Nanobody substitutions against Pseudomonas YgiN

The target was the quinol monooxygenase YgiN from Pseudomonas: MSIDIVVFFSVSAANRVELGRHFSELAAHTLNEPGCQRFEVYEQSPEAGGFALVERWQDDSAISDHMGMPYTEHFIANAKHLIEHSEVHRLTSLTRD

The starting nanobody, numbered sequentially along its chain, was: QVQLQESGGGLVQAGGSLRLSCAASGRTDSIFAMGWFRQAPGKEREFVAAIILFDGKTNYADSVKGRFTISRDNAKNTVYLQMNSLKPEDTAVYYCAAVDLYGQLGEDGYWGQGTQVTVSS

This is the structural model for those sequences.
């Protein structure tokens, strides 16, 4: 059964544009992974600031492979300091077969 | 939120063995990796060992390779550090650490309270 993940990120207004660029780059690479079924970045309104990352993976191994990719490691090394807080939710679909 | 509880520390003679445990509770289904750091008196905290909970891959500091083994029991949300061939230099407070996806173990995430390991010569 596939795994759905939603991550909420908070960010200061000063860092929002830079963090969004990092998310866009990460998503562009991640969508090519064979185990990636969904990888979408959402932005809250400009004055609220914040992002949601909506992911779906074939299985746990797919997620582990993603975390080991050079572009994911690059994101962590270069974008993590822009994030004030993150909140990870592992989900099970109520409606999808 | 995640809470980490270490156990298994104590006093042991050089050449002896100890097994540390770290049980995670709370919102544990998002934890990507767990591991151990240690801090000797007057020294900075240093990495010891880590395990990826999703696939079981491990990593060790050079100073403990071949002597220490990290393992997991995902059903109990627990990781273990088997410490063999202990040396006085291994004396430290050992801290359990955990991190969610997109975090970096030791920089982000959660820490336990620490457990003292003392190796007498």
């Amino acid at each position: 059964m596939s795994i759905d993940i939603v991550v909420f990120f908070s960010v200061s207004a000063a860092n929002r544009v830079e963090l969004g660029r990092h998310f866009s780059e990460l998503a562009a690479h991640t969508l090519n992974e064979p185990g990636c079924q969904r990888f979408e970045v959402y932005e809250q309104s400009p004055e609220a600031g914040g992002f949601a990352l909506v992911e779906r993976w074939q299985d746990d191994s797919a997620i582990s492979d993603h975390m080991g990719m050079p572009y994911t490691e690059h994101f962590i090394a270069n974008a993590k300091h822009l994030i004030e807080h993150s909140e990870v939710h592992r989900l099970t679909s109520l409606t999808r077969d | 939120q995640v809470q980490l509880q270490e156990s298994g520390g104590g006093l042991v003679q050089a050449g002896g063995s100890l097994r540390l445990s770290c049980a995670a509770s709370g919102r544990t289904d998002s934890i990507f990796a767990m591991g151990w750091f240690r801090q000797a008196p007057g020294k900075e905290r240093e990495f010891v060992a880590a395990i990826i909970l999703f696939d079981g891959k491990t990593n060790y500091a050079d100073s403990v390779k071949g002597r220490f083994t990290i393992s997991r029991d995902n059903a109990k949300n627990t990781v273990y550090l088997q410490m063999n061939s202990l040396k006085p230099e291994d004396t430290a407070v050992y801290y359990c650490a955990a991190v969610d996806l997109y975090g970096q173990l030791g920089e982000d995430g959660y820490w336990g309270q620490g457990t003292q390991v003392t190796v007498s010569s």

All structures and binding outcomes here were computed, and none were measured.

1. The first variant was Y102->D. In the binder's CDR3, Y102 lay against target residues V7, L53, M67 and T72 and hydrogen-bonded to E55 and H66. Modelled with the target, the variant appeared to be a far weaker binder than the starting template, with no reliable docked position. Aspartate probably failed to fill the space left by the ring, and its charge would be unwelcome near the target's E55.

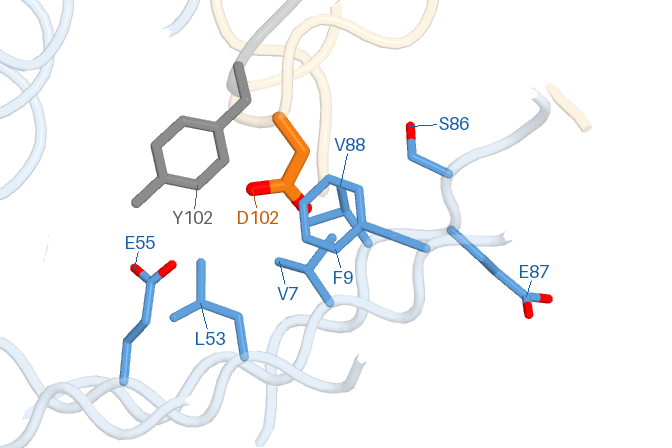
Y102->D laid onto the template's pose near target V7, L53 and E55, with the old side chain gray, the new one orange and target residues blue. Here and below, any dashes link polar atoms that lie close in one sampled model; a bond that most other predictions lack is treated as absent in the text.

2. Next came F54->V + Y102->N. The binder's F54, in CDR2, rested on the target's helical residues D60 and I63, while Y102 bridged strand and helix residues. Predicted affinity fell sharply, and the model could not place the nanobody with confidence. Asparagine can hydrogen-bond but lacks tyrosine's reach and broad face, a plausible cause, although the two substitutions could not be separated.

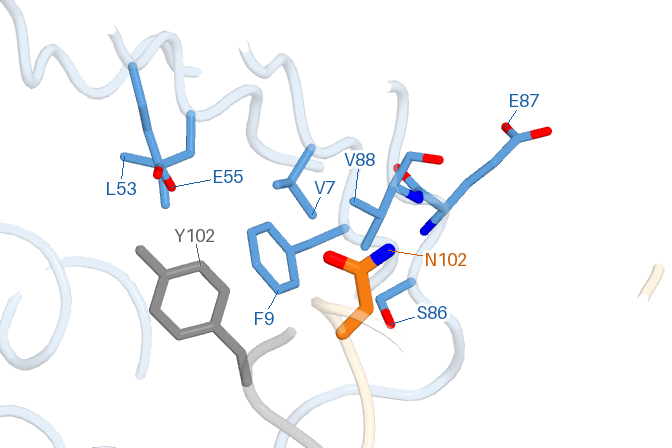
Y102->N superimposed on the template's pose, with target V7, L53 and E55.

3. Y102->Q replaced only the tyrosine that bonded to target E55 and H66. Following this substitution, the target was expected to be bound much less well than by the template. No dependable complex emerged. Glutamine is neutral and longer than aspartate, so the trouble at this position seemed to go beyond charge, to the loss of the ring and its hydroxyl.

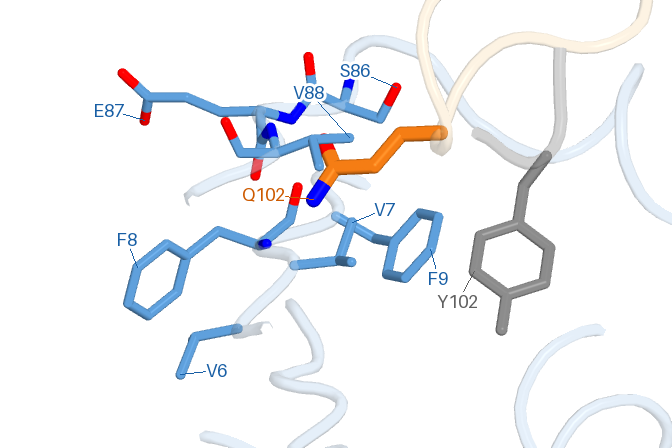
Y102->Q overlaid on the template's pose beside target V7, F9 and V88.

4. D55->F changed a CDR2 aspartate that touched the target's S64 and hydrogen-bonded to it. The variant performed far worse than the template in the prediction, and its placement was uncertain. Phenylalanine cannot make that bond, and its bulk may have been a poor fit for this polar stretch of helix.

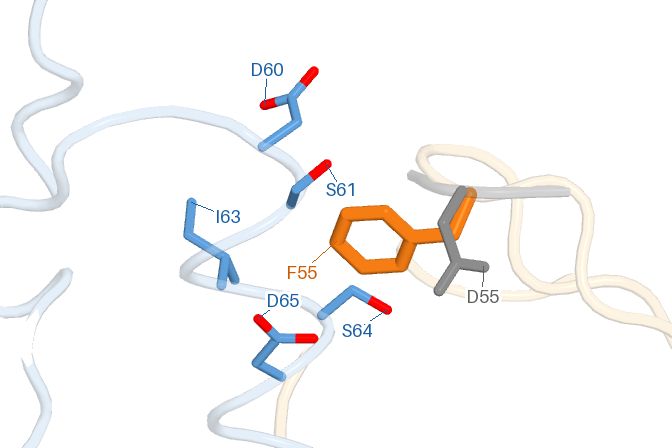
D55->F set onto the template's pose next to target D60, S61 and S64.

5. F32->Q altered a CDR1 ring that leaned on target S64 and M67. Predicted binding deteriorated relative to the template. Q32 only grazed M67, although the binder's S30 gained a hydrogen bond to the backbone of target V88. Methionine pairs well with aromatic rings, and a flexible amide probably covered it less effectively.

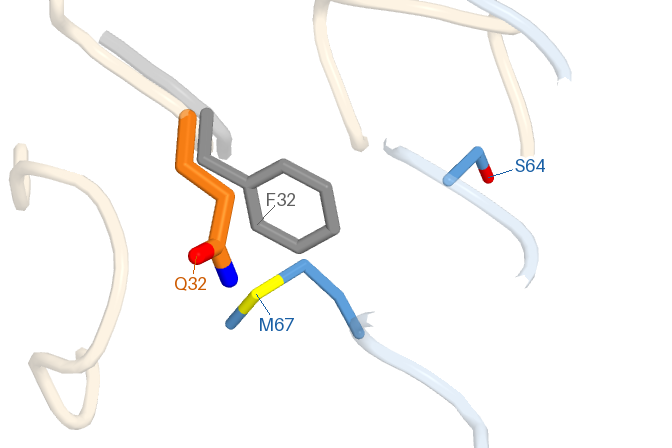
F32->Q with target S64 and M67.

6. In K57->R + Q104->R, the CDR2 lysine had no lasting contact with the target, and the CDR3 glutamine lay against target K80. The pair was a predicted improvement and became the template. R57 formed a salt bridge with target D65, while R104 brushed target E73. Binder residues D29, D55 and L101 stopped packing against target R90, S64 and I63, respectively. Arginine plausibly suited the acidic side chains on these helices, but neither substitution could take the credit alone.

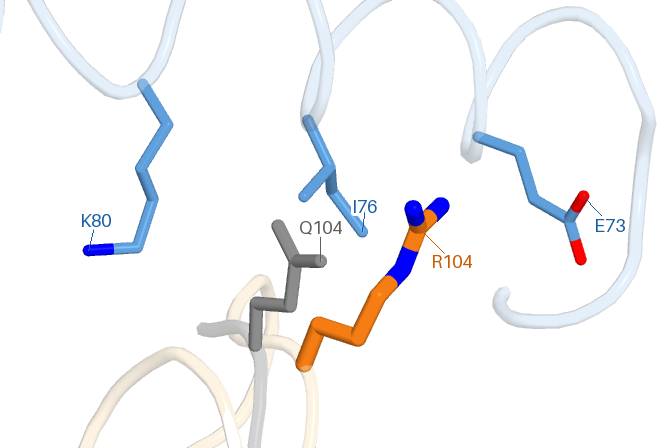
Q104->R among target E73, I76 and K80.

7. L101->P + Y102->R changed neighbouring CDR3 residues. L101 nestled against target I5, M67 and V88, and Y102 still held its bonds to E55 and H66. In the model this variant looked like a much weaker binder, without a trustworthy binding position. Proline could have distorted the loop, and arginine's possible attraction to E55 did not rescue the pair.

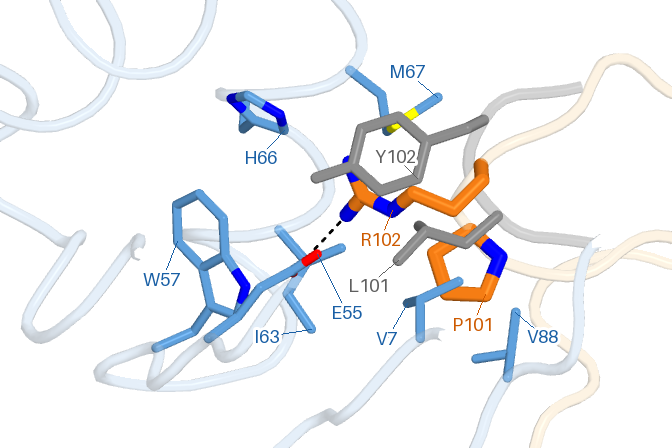
L101->P + Y102->R with target V7, E55, H66, M67 and V88.

8. D100->L replaced a CDR3 aspartate that by now made only glancing contact with target V88. Computed affinity increased, and the substitution was carried forward. L100 settled against V88, and the binder's E107 gained a salt bridge with target K80. A nonpolar side chain probably suited this strand valine better than a carboxylate, which is costly to strip of water.

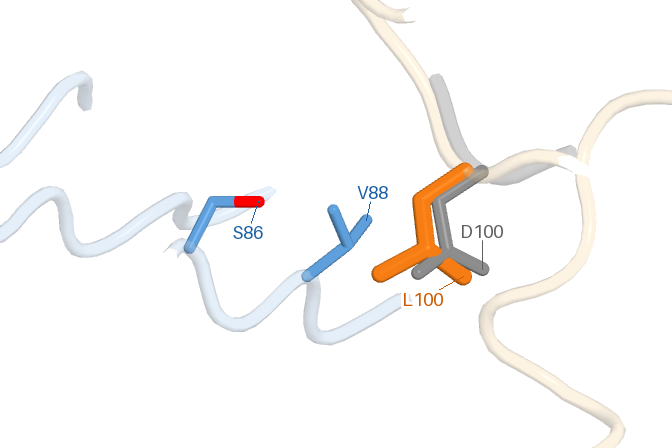
L100 from D100->L, overlaid with the old aspartate beside target S86 and V88.

9. F32->K again removed the ring covering target S64 and M67. The target was predicted to be bound far more weakly than by the template. K32 still lay against M67, but in CDR2, D55 lost its contact with target D60, and R57 lost its hold on target S64 and the S61 backbone. Together with the glutamine result, this suggested that the position wanted a nonpolar face, which may also have helped seat CDR2.

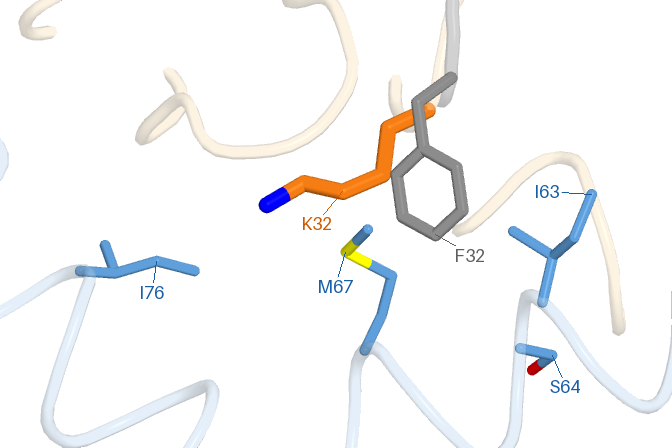
F32->K near target I63, S64 and M67.

10. R57->K + L100->F came next. The binder's R57 had been bonding to the target's S61 backbone, touching S64 and pairing with D65, while L100 sat on V88. Modelled binding was poorer than the template's. K57 scarcely reached D65, whereas F100 kept the V88 contact. The binder's D55 shifted its packing from target D60 to S64, and L101 regained target I63. Lysine's narrower hydrogen-bonding capacity was a likely contributor, though it was not tested separately.

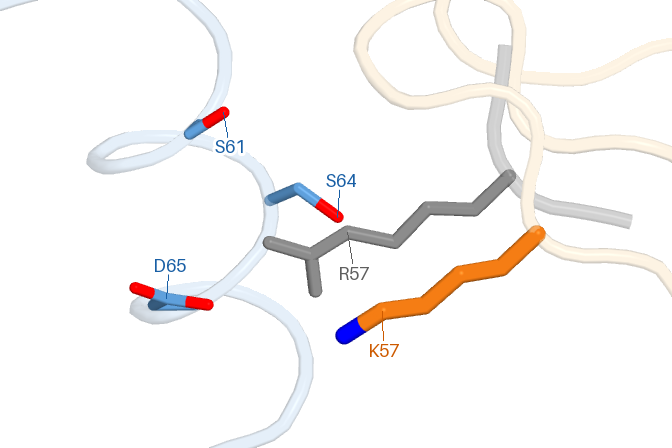
R57->K facing target S61, S64 and D65.

11. R27->P + F32->I changed two CDR1 residues: R27, lightly touching target H89, and F32, on target S64 and M67. Predicted binding deteriorated severely, and no convincing complex was found. Isoleucine is nonpolar but lacks a flat ring, and proline may have reshaped the loop. Either or both could have been responsible.

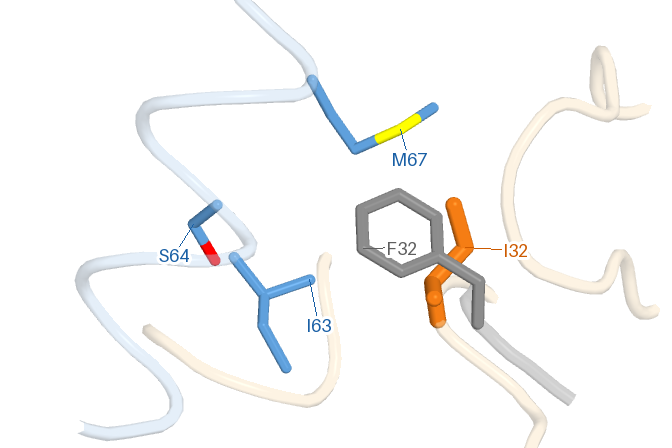
F32->I beside target I63, S64 and M67.

12. L100->W enlarged the binder residue resting on target V88. The prediction showed essentially no change from the template, which kept its leucine. W100 hydrogen-bonded to target S86 instead of lying on V88. The position evidently had room for a large ring, and the new bond may have offset the lost packing.

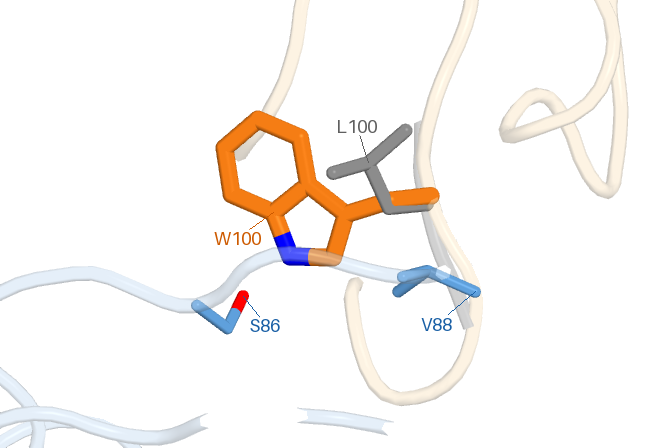
L100->W with target S86 and V88.

13. L101->I + Y102->S altered the leucine on target I5, M67 and V88 and the tyrosine bonded to target E55 and H66. The variant was modelled as a much weaker binder, with an unresolved position on the target. Isoleucine preserved nonpolar character, so the drastic shortening to serine was the likelier cause, though this pair alone could not establish that.

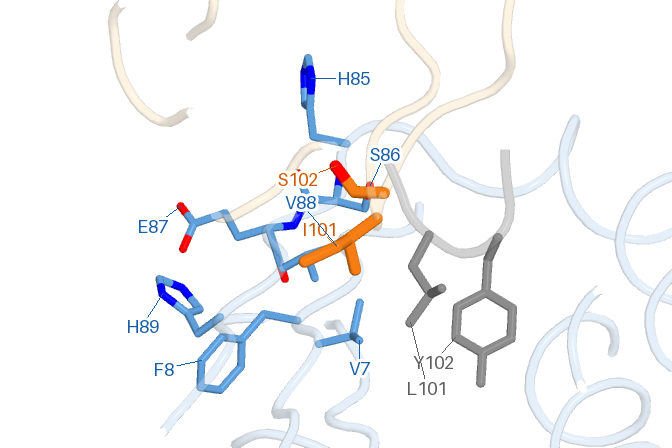
L101->I + Y102->S laid over the template's pose near target V7, S86 and V88.

14. D55->Y + Y102->K replaced the aspartate touching target D60 and bonding to S64, along with the tyrosine reaching target E55 and H66. Expected affinity dropped steeply, and the docking was unreliable. Both positions had already been sensitive to single substitutions. A bulky ring at 55 and a flexible, charged chain at 102 could each have been harmful.

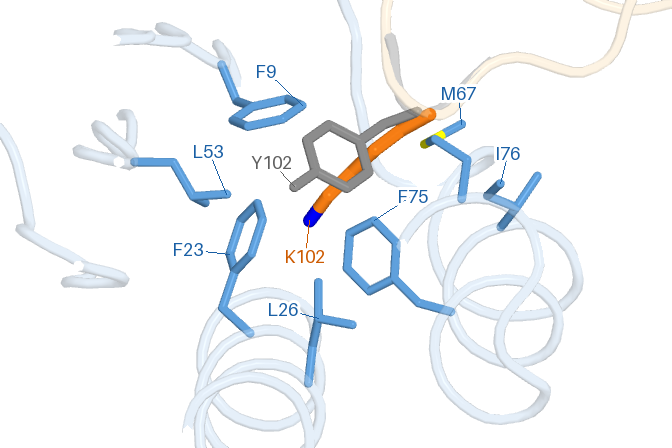
Y102->K placed on the template's pose, with target F9, L53 and M67.

15. R104->F changed a CDR3 arginine that in this template lay along target I76. Afterwards, the target was predicted to be bound far less well. F104 still contacted I76, and the binder's I52 picked up target S64, while R57 lost its bond to the target's S61 backbone. These shifts did not readily explain so large a drop. Losing a positive charge near target E73 was one possibility.

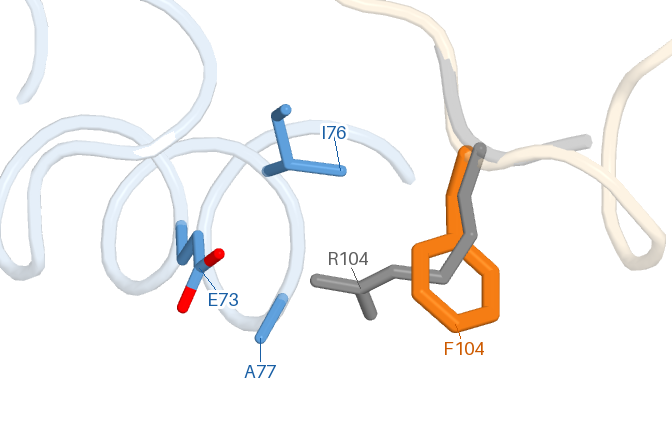
R104->F alongside target E73, I76 and A77.

16. Y102->S, now on its own, removed the ring that contacted target L53, M67 and T72 and bonded to E55 and H66. The variant performed far worse than the template in the modelling, with no credible docked arrangement. Serine was therefore enough for a loss like that of variant 13. Its hydroxyl presumably sat too close to the backbone to reach tyrosine's partners.

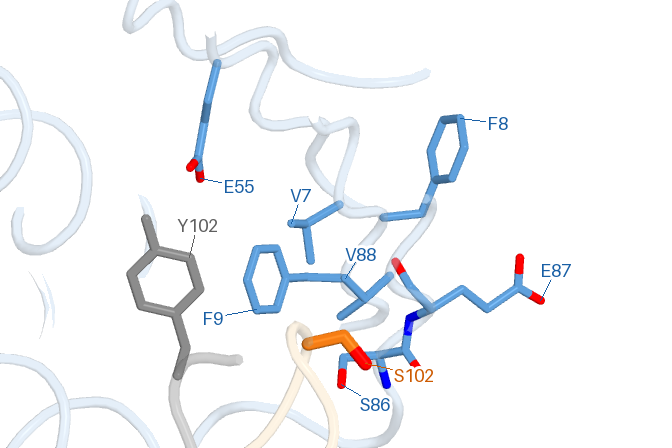
Y102->S superimposed on the template's pose near target V7, F9 and E55.

17. S30->T + R104->L changed the CDR1 serine on target V88 and the arginine on target I76. Computed binding declined relative to the template. T30 kept V88, and L104 touched both I76 and K80, but D55 came away from target D60, and R57 from target S64 and the S61 backbone. As with phenylalanine, nonpolar contact at 104 seemed a poor replacement for arginine, although threonine may have contributed.

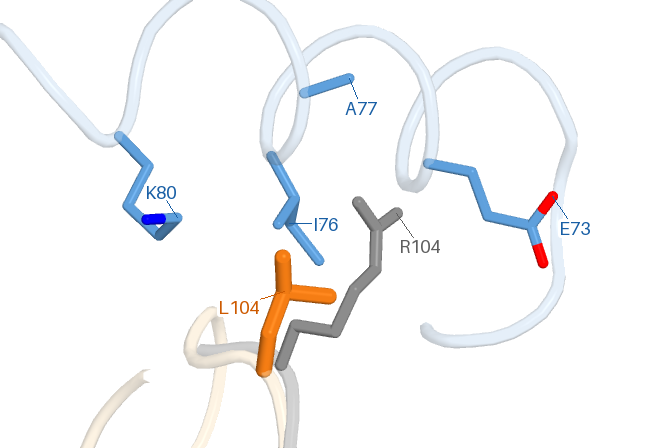
R104->L with target E73, I76, A77 and K80.

18. D55->T + L101->K replaced the aspartate bonded to target S64 and the leucine set among target I5, M67 and V88. This was a large predicted regression, and the nanobody had no well-defined placement. Lysine would bring a charge into a nonpolar patch, and threonine might not reproduce aspartate's bond. Their separate effects remained unknown.

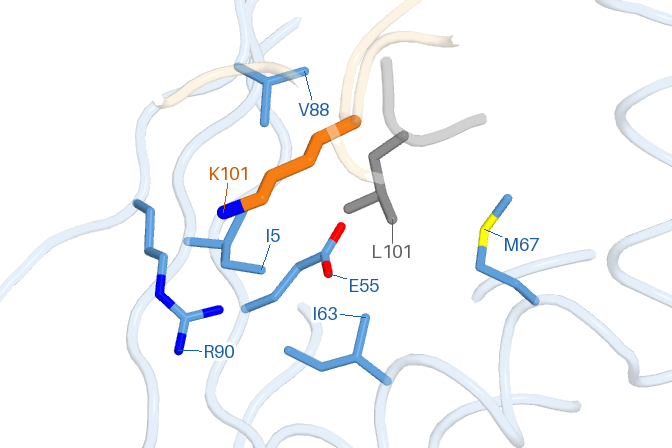
L101->K overlaid on the template's pose among target I5, M67 and V88.

19. F54->G removed the CDR2 side chain resting on target D60 and I63. Modelled in the complex, the variant appeared to be a stronger binder and became the template. G54 only skimmed D60, while the binder's F32 gained contact with target I63. Removing the ring may have let F32 sit closer to the helix, or glycine may have eased the loop's turn.

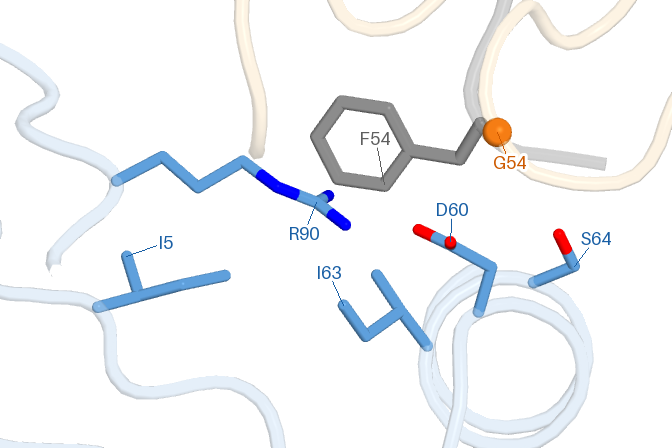
F54->G near target D60, I63 and S64.

The best design carried F54->G + K57->R + D100->L + Q104->R. It was predicted to bind far better than the starting nanobody, with a confidently modelled interface.

Its sequence was: QVQLQESGGGLVQAGGSLRLSCAASGRTDSIFAMGWFRQAPGKEREFVAAIILGDGRTNYADSVKGRFTISRDNAKNTVYLQMNSLKPEDTAVYYCAAVLLYGRLGEDGYWGQGTQVTVSS

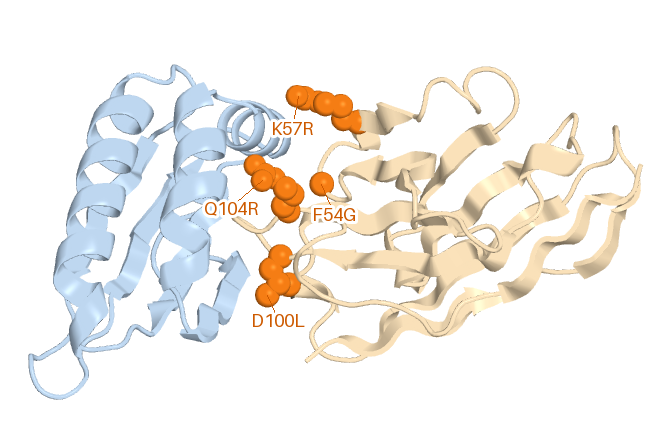
The whole final complex, with the target pale blue, the binder pale orange and side chains that differ from the start as orange spheres.

The predictions favored a nonpolar and aromatic core with polar contacts around it. Binder Y102 was central, packing among target L53, M67 and T72 while bonding to E55 and H66. Every replacement tried lost a dependable pose, though no other aromatic was tested. F32 covered target I63, S64 and M67, and leucine at 100 suited V88, with tryptophan doing about as well. L101 sat on target I5, M67 and V88, but was never changed alone.

Around that core, the models favored D55 bonding to target S64, arginine at 57 pairing with D65, arginine at 104 along I76, and glycine over phenylalanine at 54. The binder's D108 kept its salt bridge to target K80, and R27 and S30 held target V88. The choices to avoid, by these predictions, were polar or charged replacements for the rings at 32 and 102, aspartate at 100, and phenylalanine at 55 or 104.